# Shaping a minibinder against a DUF4892 domain

The target is a DUF4892 domain-containing protein from Halieaceae. Its binding site spans the face of several strands, a neighbouring helix and nearby loops.

Target sequence: MELLARFNAYPHAVIVNQSDASVVDYEIGLGAMQKVRGAWRFKTSERLNGRLVRYTWQITDGFSSSEVLAELEAAVKGGQLLFSCEGRSCGQGVQWANRVFGERVLYGRDDLQRYRVYAPAEGDEYRLVLFSSARTADRQYLHAELLEIKP

Starting design, a 64-residue helical minibinder: DVVARALRRIRRRLDDAGGDLDAQRRRGDASWLFLLRAAARISGRRFTEEEEREYRELMRRLQQ

Predicted starting complex, target first:
């Protein structure tokens, strides 16, 4: 929380896309994207209903998307980290950008991607999904999803 | 309290603009409010009823 209030990320983050919608049977990956019998799937996932709020930003002014992700993680460290992966261990970046998130700007280098899923330490009301990617110094992206779970 | 300071900062920004922030700046401020509330919900720092009211009012103003 303190880091979000002090960090100047928002002056250096430009909105690329946003949405706010009800979802049914929304799949949240809790594992890497992998190809199994010719089909791409998460190694582990959960399916949930609720209100999904999404934002995608381009990180600018010389900041990296991984630096911004680290600041956000410091702010949410009181929560429960359900899954985390970095780089090639997440799978192919093109699958994360296009299949998982549907945001072409998130396509980046496989070795630079980072993925996190958080839940509250107590209760089970939310999921926060964070993904950062990069192609070049000027192409740094951050994606966040908050799912407010509803039965 | 960083939540209270952040909400006051955004309110002041909207008040000082005199009602005419452009759409991109409004979207940027709204995205930051979203992150603040999301982080609070995940980390266990709940908004009070007053803070939730303030959040909804600021979001409404940013979406006008």
């Amino acid at each position: 929380m303190e880091l979000l209030a002090r960090f100047n990320a928002y002056p250096h983050a430009v909105i690329v896309n946003q949405s706010d919608a009800s979802v049914v049977d929304y799949e949240i990956g809790l594992g890497a994207m992998q190809k199994v019998r010719g089909a791409w799937r998460f190694k582990t996932s959960e399916r949930l209903n609720g209100r999904l709020v999404r934002y995608t930003w381009q990180i600018t002014d010389g900041f990296s998307s991984s630096e911004v992700l680290a600041e956000l993680e410091a702010a949410v460290k009181g929560g429960q980290l359900l899954f985390s992966c970095e780089g090639r261990s997440c799978g192919q970046g093109v699958q994360w950008a296009n299949r998982v998130f549907g945001e072409r700007v998130l396509y980046g280098r496989d070795d630079l991607q980072r993925y996190r899923v958080y839940a509250p330490a107590e209760g089970d009301e939310y999921r926060l999904v964070l993904f950062s990617s990069a192609r070049t110094a000027d192409r740094q992206y951050l994606h966040a999803e908050l799912l407010e779970i509803k039965p | 309290d960083v939540v209270a300071r952040a909400l006051r900062r955004i309110r002041r920004r909207l008040d000082d603009a005199g009602g005419d922030l452009d759409a991109q700046r409004r979207r940027g401020d709204a995205s930051w409010l979203f992150l603040l509330r999301a982080a609070a919900r995940i980390s266990g720092r709940r908004f009070t009823e007053e803070e939730e009211r303030e959040y909804r009012e600021l979001m409404r103003r940013l979406q006008q």

Nothing here is measured in a lab: the structures are computed, and each effect is judged from how a prediction model rates the interface. Every trial mutates the binder and is compared with the current lead, initially the starting design.

## The middle and end of helix 2

Q: What does Leu35→Asn do in helix 2?

A: It is predicted to destabilize the complex severely. Leu35 packs against the target's Trp57 and Leu72, whereas the variant has no reliable binding pose. A polar amide probably makes a poor partner for these hydrophobic side chains.

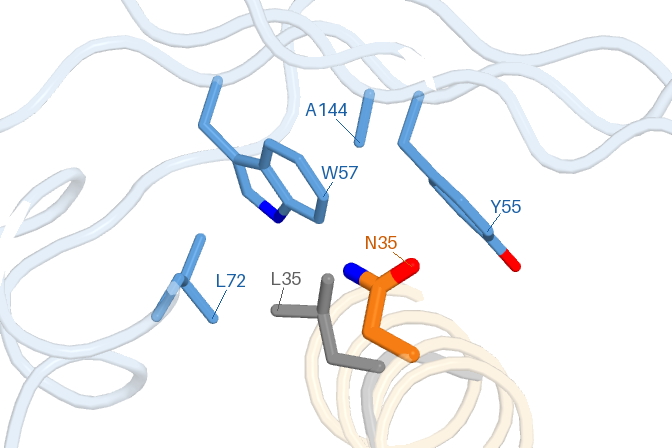
Leu35→Asn overlaid on the earlier pose near target Tyr55, Trp57, Leu72 and Ala144, with the old side chain gray, the new one orange and target residues blue. Dashes in these pictures mark polar contacts in a single prediction; the discussion ignores those that don't recur across predictions.

Q: How does Ala38→Gly, one turn along, compare?

A: It is expected to reduce affinity. Alanine's methyl rests on target Leu146, which glycine only grazes. Binder Ser31 and Arg41 also lose hydrogen bonds, and binder Leu35 leaves target Leu72. Less packing and a more flexible helix may both contribute.

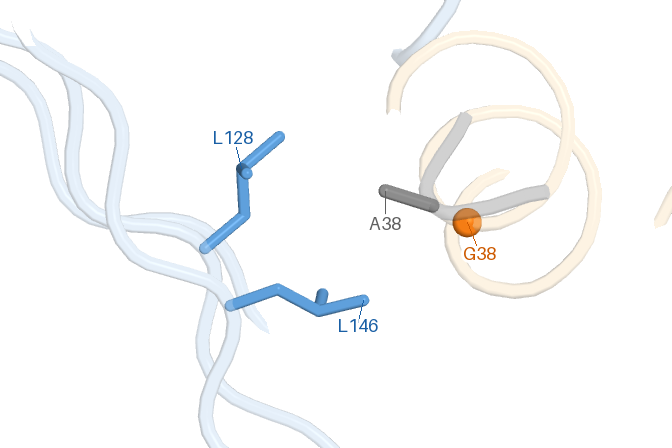
Ala38→Gly beside target Leu128 and Leu146.

Q: What follows from Ser31→Glu/Trp32→Phe in the same helix?

A: A large reduction in affinity is expected. Ser31 lies against the target's Tyr55 and Trp57, hydrogen-bonding to the latter, while Trp32 contacts the target's Leu4 and Tyr10. The variant cannot be placed confidently, and this trial cannot separate the two mutations.

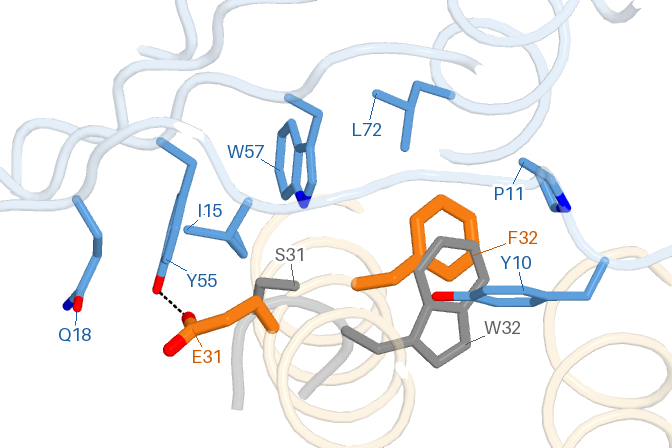
Ser31→Glu/Trp32→Phe with target residues including Tyr10, Tyr55 and Trp57.

Q: And Ile42→Arg, near the end of helix 2?

A: The complex is predicted to be strongly destabilized. Ile42 nestles among target Val76, Tyr118, Ala119, Pro120 and Leu128; with arginine, no dependable pose emerges. This largely nonpolar pocket seems ill suited to a long, charged side chain.

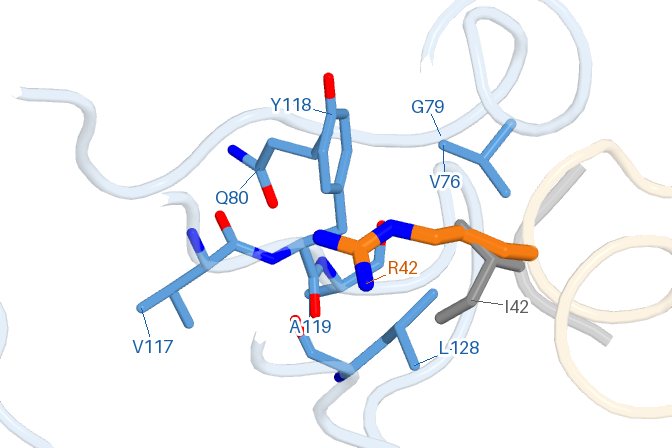
Ile42→Arg overlaid on the earlier pose near target Val76, Tyr118, Ala119 and Leu128.

Q: What is the effect of Ser31→Thr?

A: It is expected to reduce affinity sharply. Threonine keeps the hydroxyl through which serine can bond to target Trp57, yet the pose becomes uncertain. The space against target Tyr55 and Trp57 may be too tight for an extra methyl.

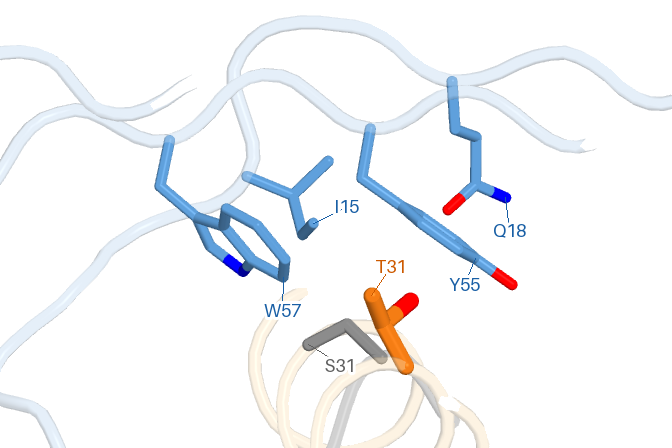
Ser31→Thr near target Ile15, Gln18, Tyr55 and Trp57.

Q: How does Leu35→Met/Ala38→Val fare?

A: The pair is predicted to destabilize the complex. Met35 keeps target Trp57 and exchanges target Leu72 for Tyr55 and Ala144, while Val38 stays on target Leu146. Binder Ile42 and Ser43 gain hydrogen bonds, but binder Arg41 loses its bond to target Tyr126, and Ile42 leaves target Pro120. The new shapes may seat the helix less well, though neither mutation is isolated.

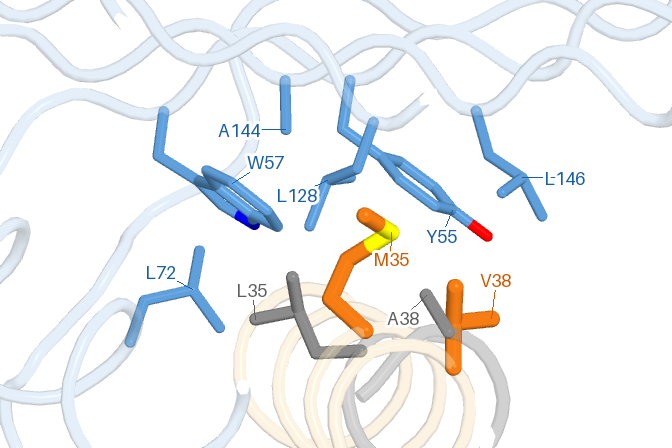
Leu35→Met/Ala38→Val near target Tyr55, Trp57, Leu72, Ala144 and Leu146.

Q: What about Ser31→Glu/Ser43→Glu, both in helix 2?

A: Reduced affinity is expected. The serines' contacts with target Tyr55, Trp57 and Val76 disappear as the binder docks differently: Glu31 meets target Arg109 and Arg135, and Glu43 hydrogen-bonds to target Asn98. Every replacement of Ser31 so far loses the original pose, suggesting that this position needs to stay small.

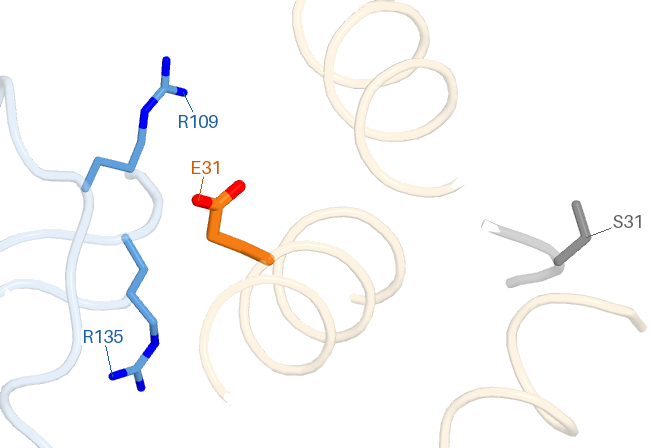
Ser31→Glu near target Arg109 and Arg135, with the two binders overlaid.

Q: Where does Phe34→Lys, in mid-helix, lead?

A: It is predicted to destabilize the complex greatly. Phe34 covers Val53, Tyr55 and Leu146 on the target's strands, and the lysine variant finds no convincing pose. A flexible, charged chain probably cannot replace a flat ring on this nonpolar surface.

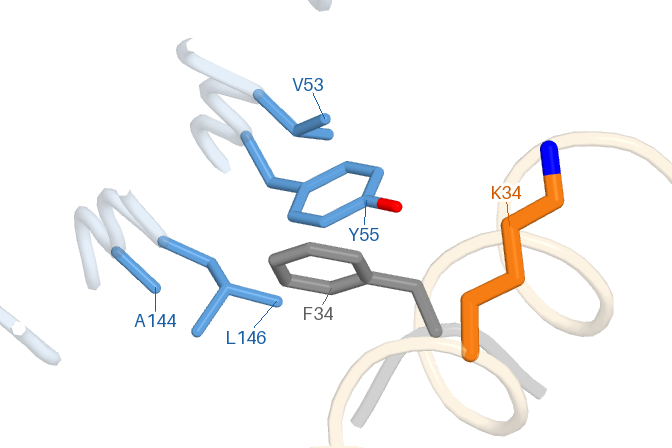
Phe34→Lys near target Val53, Tyr55, Ala144 and Leu146.

## Helix 1 and its neighbours on helix 2

Q: What does Ala6→Ile do in helix 1?

A: It is expected to enhance affinity, and this variant becomes the current lead. Alanine makes no lasting target contact, but isoleucine reaches target Ala5 and Asn8, and binder Arg25 gains packing on target Pro11. The larger side chain plausibly helps bring helix 1 into the interface.

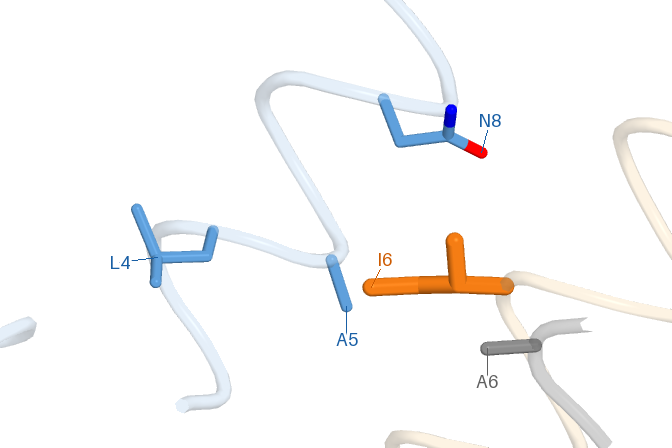
Ala6→Ile beside target Leu4, Ala5 and Asn8.

Q: How does Ala39→Leu, in helix 2, compare?

A: Predicted affinity is essentially unchanged, so Ala39 stays. Alanine only brushes target Ala75 and Val76, while leucine packs against both and against target Leu72. There is apparently room here, but extra contact brings no clear benefit.

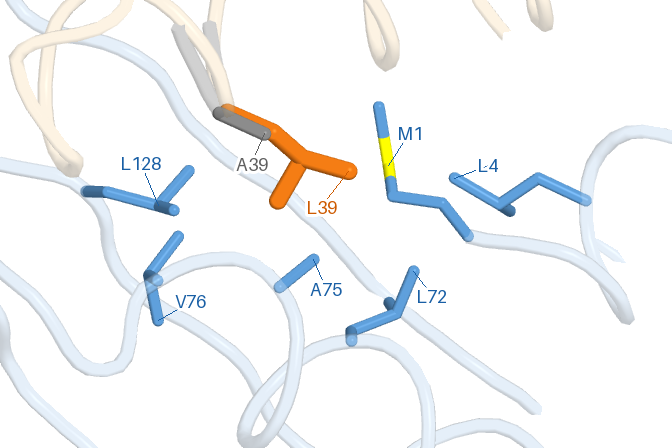
Ala39→Leu near target Leu72, Ala75 and Val76.

Q: What happens with Arg13→Gln in helix 1?

A: The complex is predicted to be destabilized. Arg13 hydrogen-bonds to both the backbone and side chain of target Asn8, which the shorter glutamine scarcely reaches. Binder Arg9 and Arg25 also lose packing on target Ala9 and Pro11, respectively, so arginine's reach may steady this whole edge.

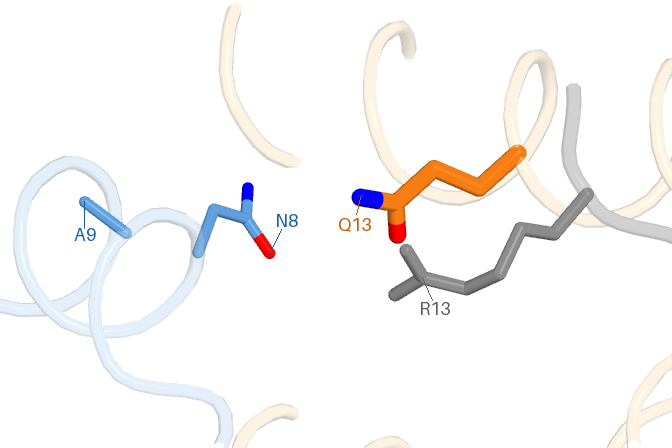
Arg13→Gln beside target Asn8 and Ala9.

Q: And Asp29→Ile in helix 2?

A: It is expected to reduce affinity. Asp29 hydrogen-bonds to target Asn8, whereas isoleucine has no consistent target partner. Binder Val2 gains a contact with target Glu2, but binder Arg9 and Arg13 lose contacts around target Asn8. Aspartate probably supports a shared polar network.

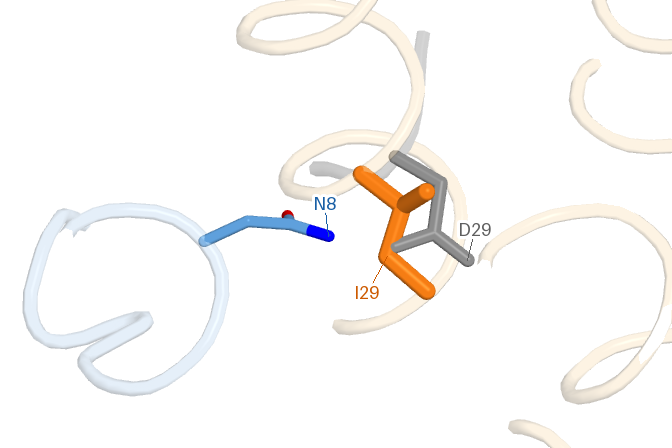
Asp29→Ile beside target Asn8.

Q: What does Leu35→Asn do when the lead carries Ile6?

A: Again, a large destabilization is predicted. The binder adopts another pose, in which Asn35 has no stable target contact to replace leucine's packing on target Trp57 and Leu72. This reinforces the case for a hydrophobic residue here.

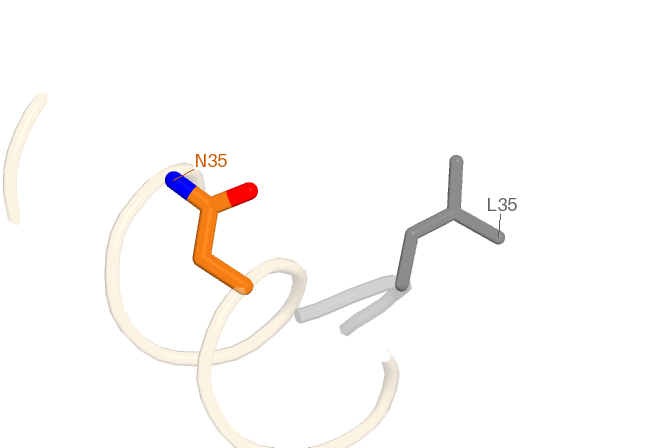
Leu35→Asn with the two binders overlaid and no target residue near enough to draw.

Q: What comes of Arg25→Tyr, early in helix 2?

A: Lower affinity is expected. Arg25 hydrogen-bonds to the backbone of target Asn8 and leans on target Pro11. Tyrosine keeps neither interaction, and binder Arg9 loses its packing on target Asn8. A rigid ring may be unable to follow arginine's path to this loop.

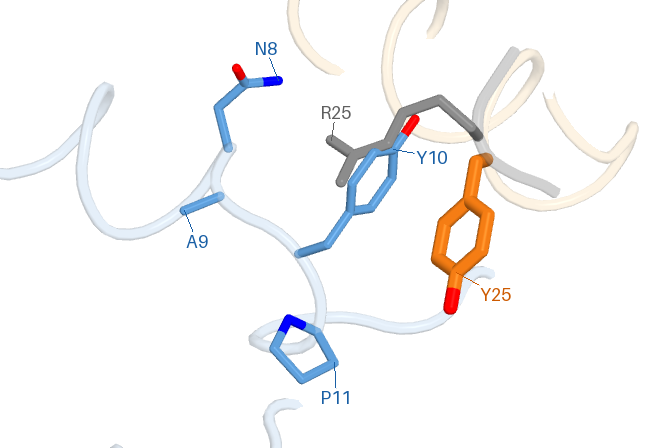
Arg25→Tyr near target Asn8, Ala9, Tyr10 and Pro11.

## Helix 2 and the adjoining loop

Q: How does Leu35→Ile/Ala40→Val fare in helix 2?

A: The pair is predicted to stabilize the complex, and both mutations join the current lead. Ile35 retains target Trp57 and Leu72 and adds target Tyr55 and Ala144. Val40 just skims target Ala75, where alanine had no regular contact.

The pose also shifts. Binder Val2 leaves target Met1, and binder Arg9 leaves target Ala5 and Asn8 to form a salt bridge with target Glu71. Binder Ile6 and Arg9 now pack on target Tyr10. Isoleucine may fit this hydrophobic patch better than leucine or methionine, but the gain cannot be assigned to either mutation alone.

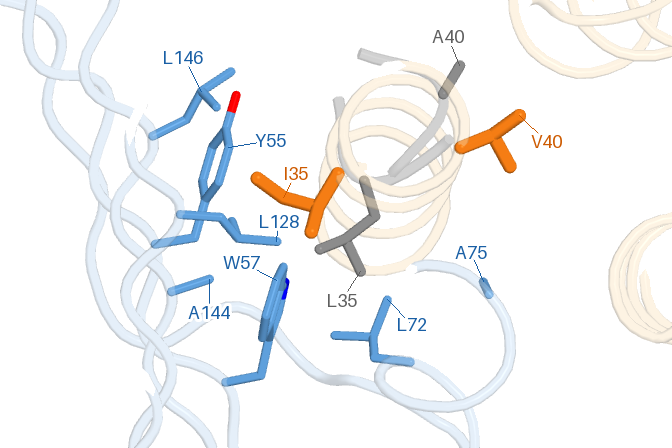
Leu35→Ile/Ala40→Val near target Tyr55, Trp57, Leu72, Ala75 and Ala144.

Q: What does Gly44→Ser do in the loop after helix 2?

A: It is expected to reduce affinity substantially. Glycine lightly touches target Ala121, and serine grazes both Ala121 and Glu122. Binder Ile42 loses target Val76, binder Ser43 gains target Gly78, and binder Gln24 rearranges around target Ile15. These changes hardly explain so large an effect; the turn may need a backbone shape that favors glycine.

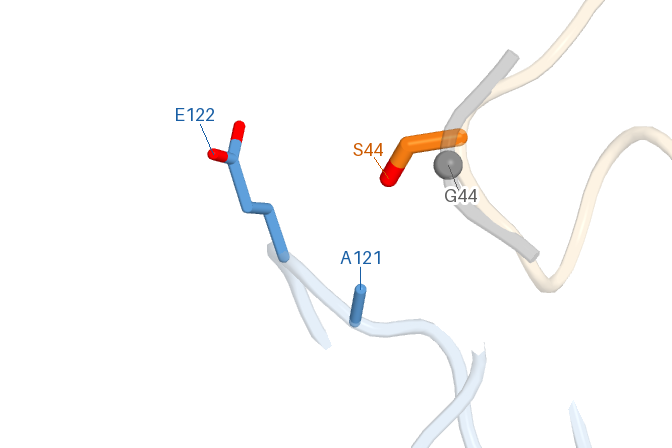
Gly44→Ser beside target Ala121 and Glu122.

Q: What about Arg41→His/Ile42→Gln, near the helix end?

A: Severe destabilization is predicted. In the lead, Arg41 packs on target Tyr126, while Ile42 contacts target Val76, Tyr126 and Leu128 and forms a backbone hydrogen bond with target Ala121. Neither replacement holds a target contact. The pose moves, and binder Arg13 and Gln24 lose hydrogen bonds. As with Ile42→Arg, polarity in this pocket is a plausible cause, though His41 may contribute.

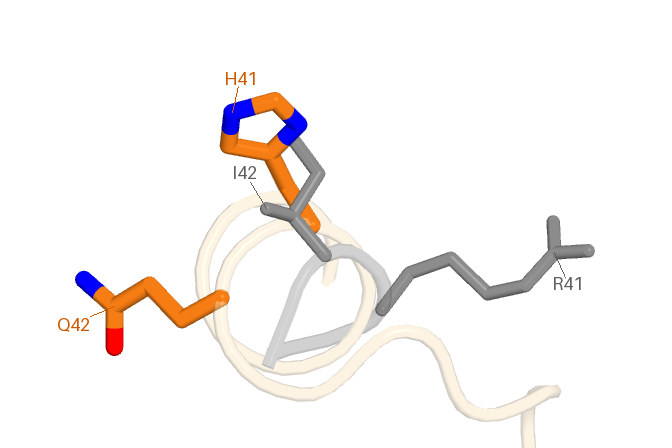
Arg41→His/Ile42→Gln with the two binders overlaid and no target residue near enough to draw.

Q: What does Trp32→Phe do alone in helix 2?

A: Enhanced affinity is expected, making this variant the current lead. Trp32 hydrogen-bonds to target Tyr10 and packs against target Tyr10, Trp57, Val68, Leu72 and Leu142. Phenylalanine gives up target Tyr10 and Leu142, keeps the others and adds target Ala13. Binder Ile6, Ile10 and Arg13 also lose contacts with target Tyr10, while binder Arg9 gains target Pro11.

The smaller ring may sit more comfortably in the shifted pose. This also points to Glu31 as the likelier problem in Ser31→Glu/Trp32→Phe, although that trial uses an earlier lead.

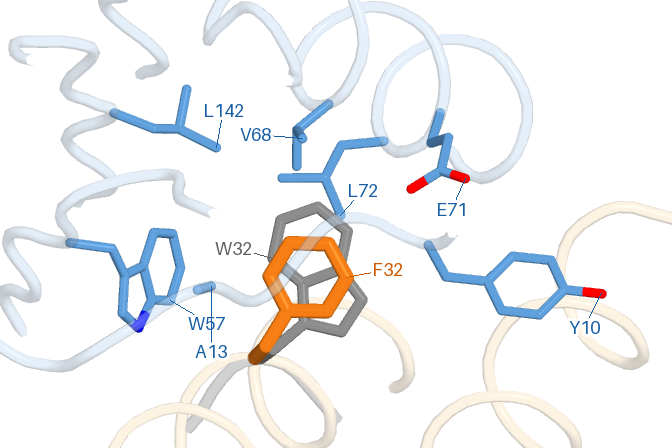
Trp32→Phe among target residues including Tyr10, Ala13, Trp57, Val68 and Leu72.

## The interface as a whole

The best design carries Ala6→Ile/Trp32→Phe/Leu35→Ile/Ala40→Val. Its interface is modelled with confidence, and it is predicted to form a far more stable complex than the starting design.

Final sequence: DVVARILRRIRRRLDDAGGDLDAQRRRGDASFLFILRAAVRISGRRFTEEEEREYRELMRRLQQ

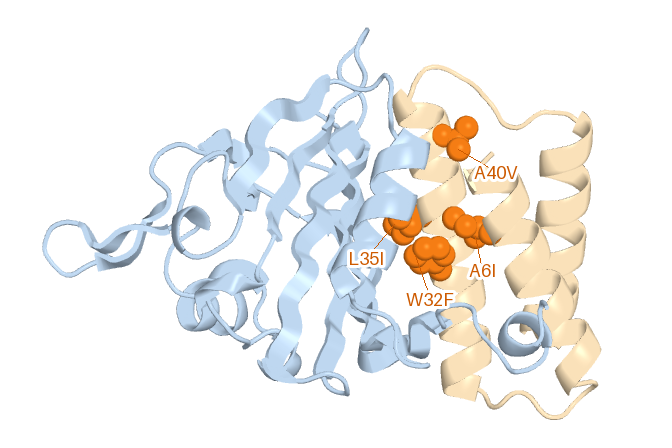
The final complex, with the target pale blue, the binder pale orange and side chains that differ from the start shown as orange spheres.

The predictions favor a closely fitted hydrophobic face on helix 2. Binder Phe32 and Ile35 share target Trp57 and Leu72, binder Phe34 covers target Val53, Tyr55 and Leu146, and binder Ile42 sits against target Val76, Ala119, Pro120, Tyr126 and Leu128. Between and beside these, small residues are preferred: serine at binder position 31, alanine at 38 and glycine at 44. Position 39 accepts alanine or leucine.

At the edge, the predictions favor isoleucine at binder position 6, arginines at 13 and 25, and aspartate at 29. The evidence for these predates the pose shift. In the final model, Ile6 packs on target Glu71, which also forms salt bridges with binder Arg5 and Arg9, and the other three gather around target His12.

The changes to avoid, according to these predictions, are polar or charged side chains at binder positions 34, 35 and 42, added bulk at 31 or 44, glycine at 38, and removal of the hydrogen-bonding groups along the edge.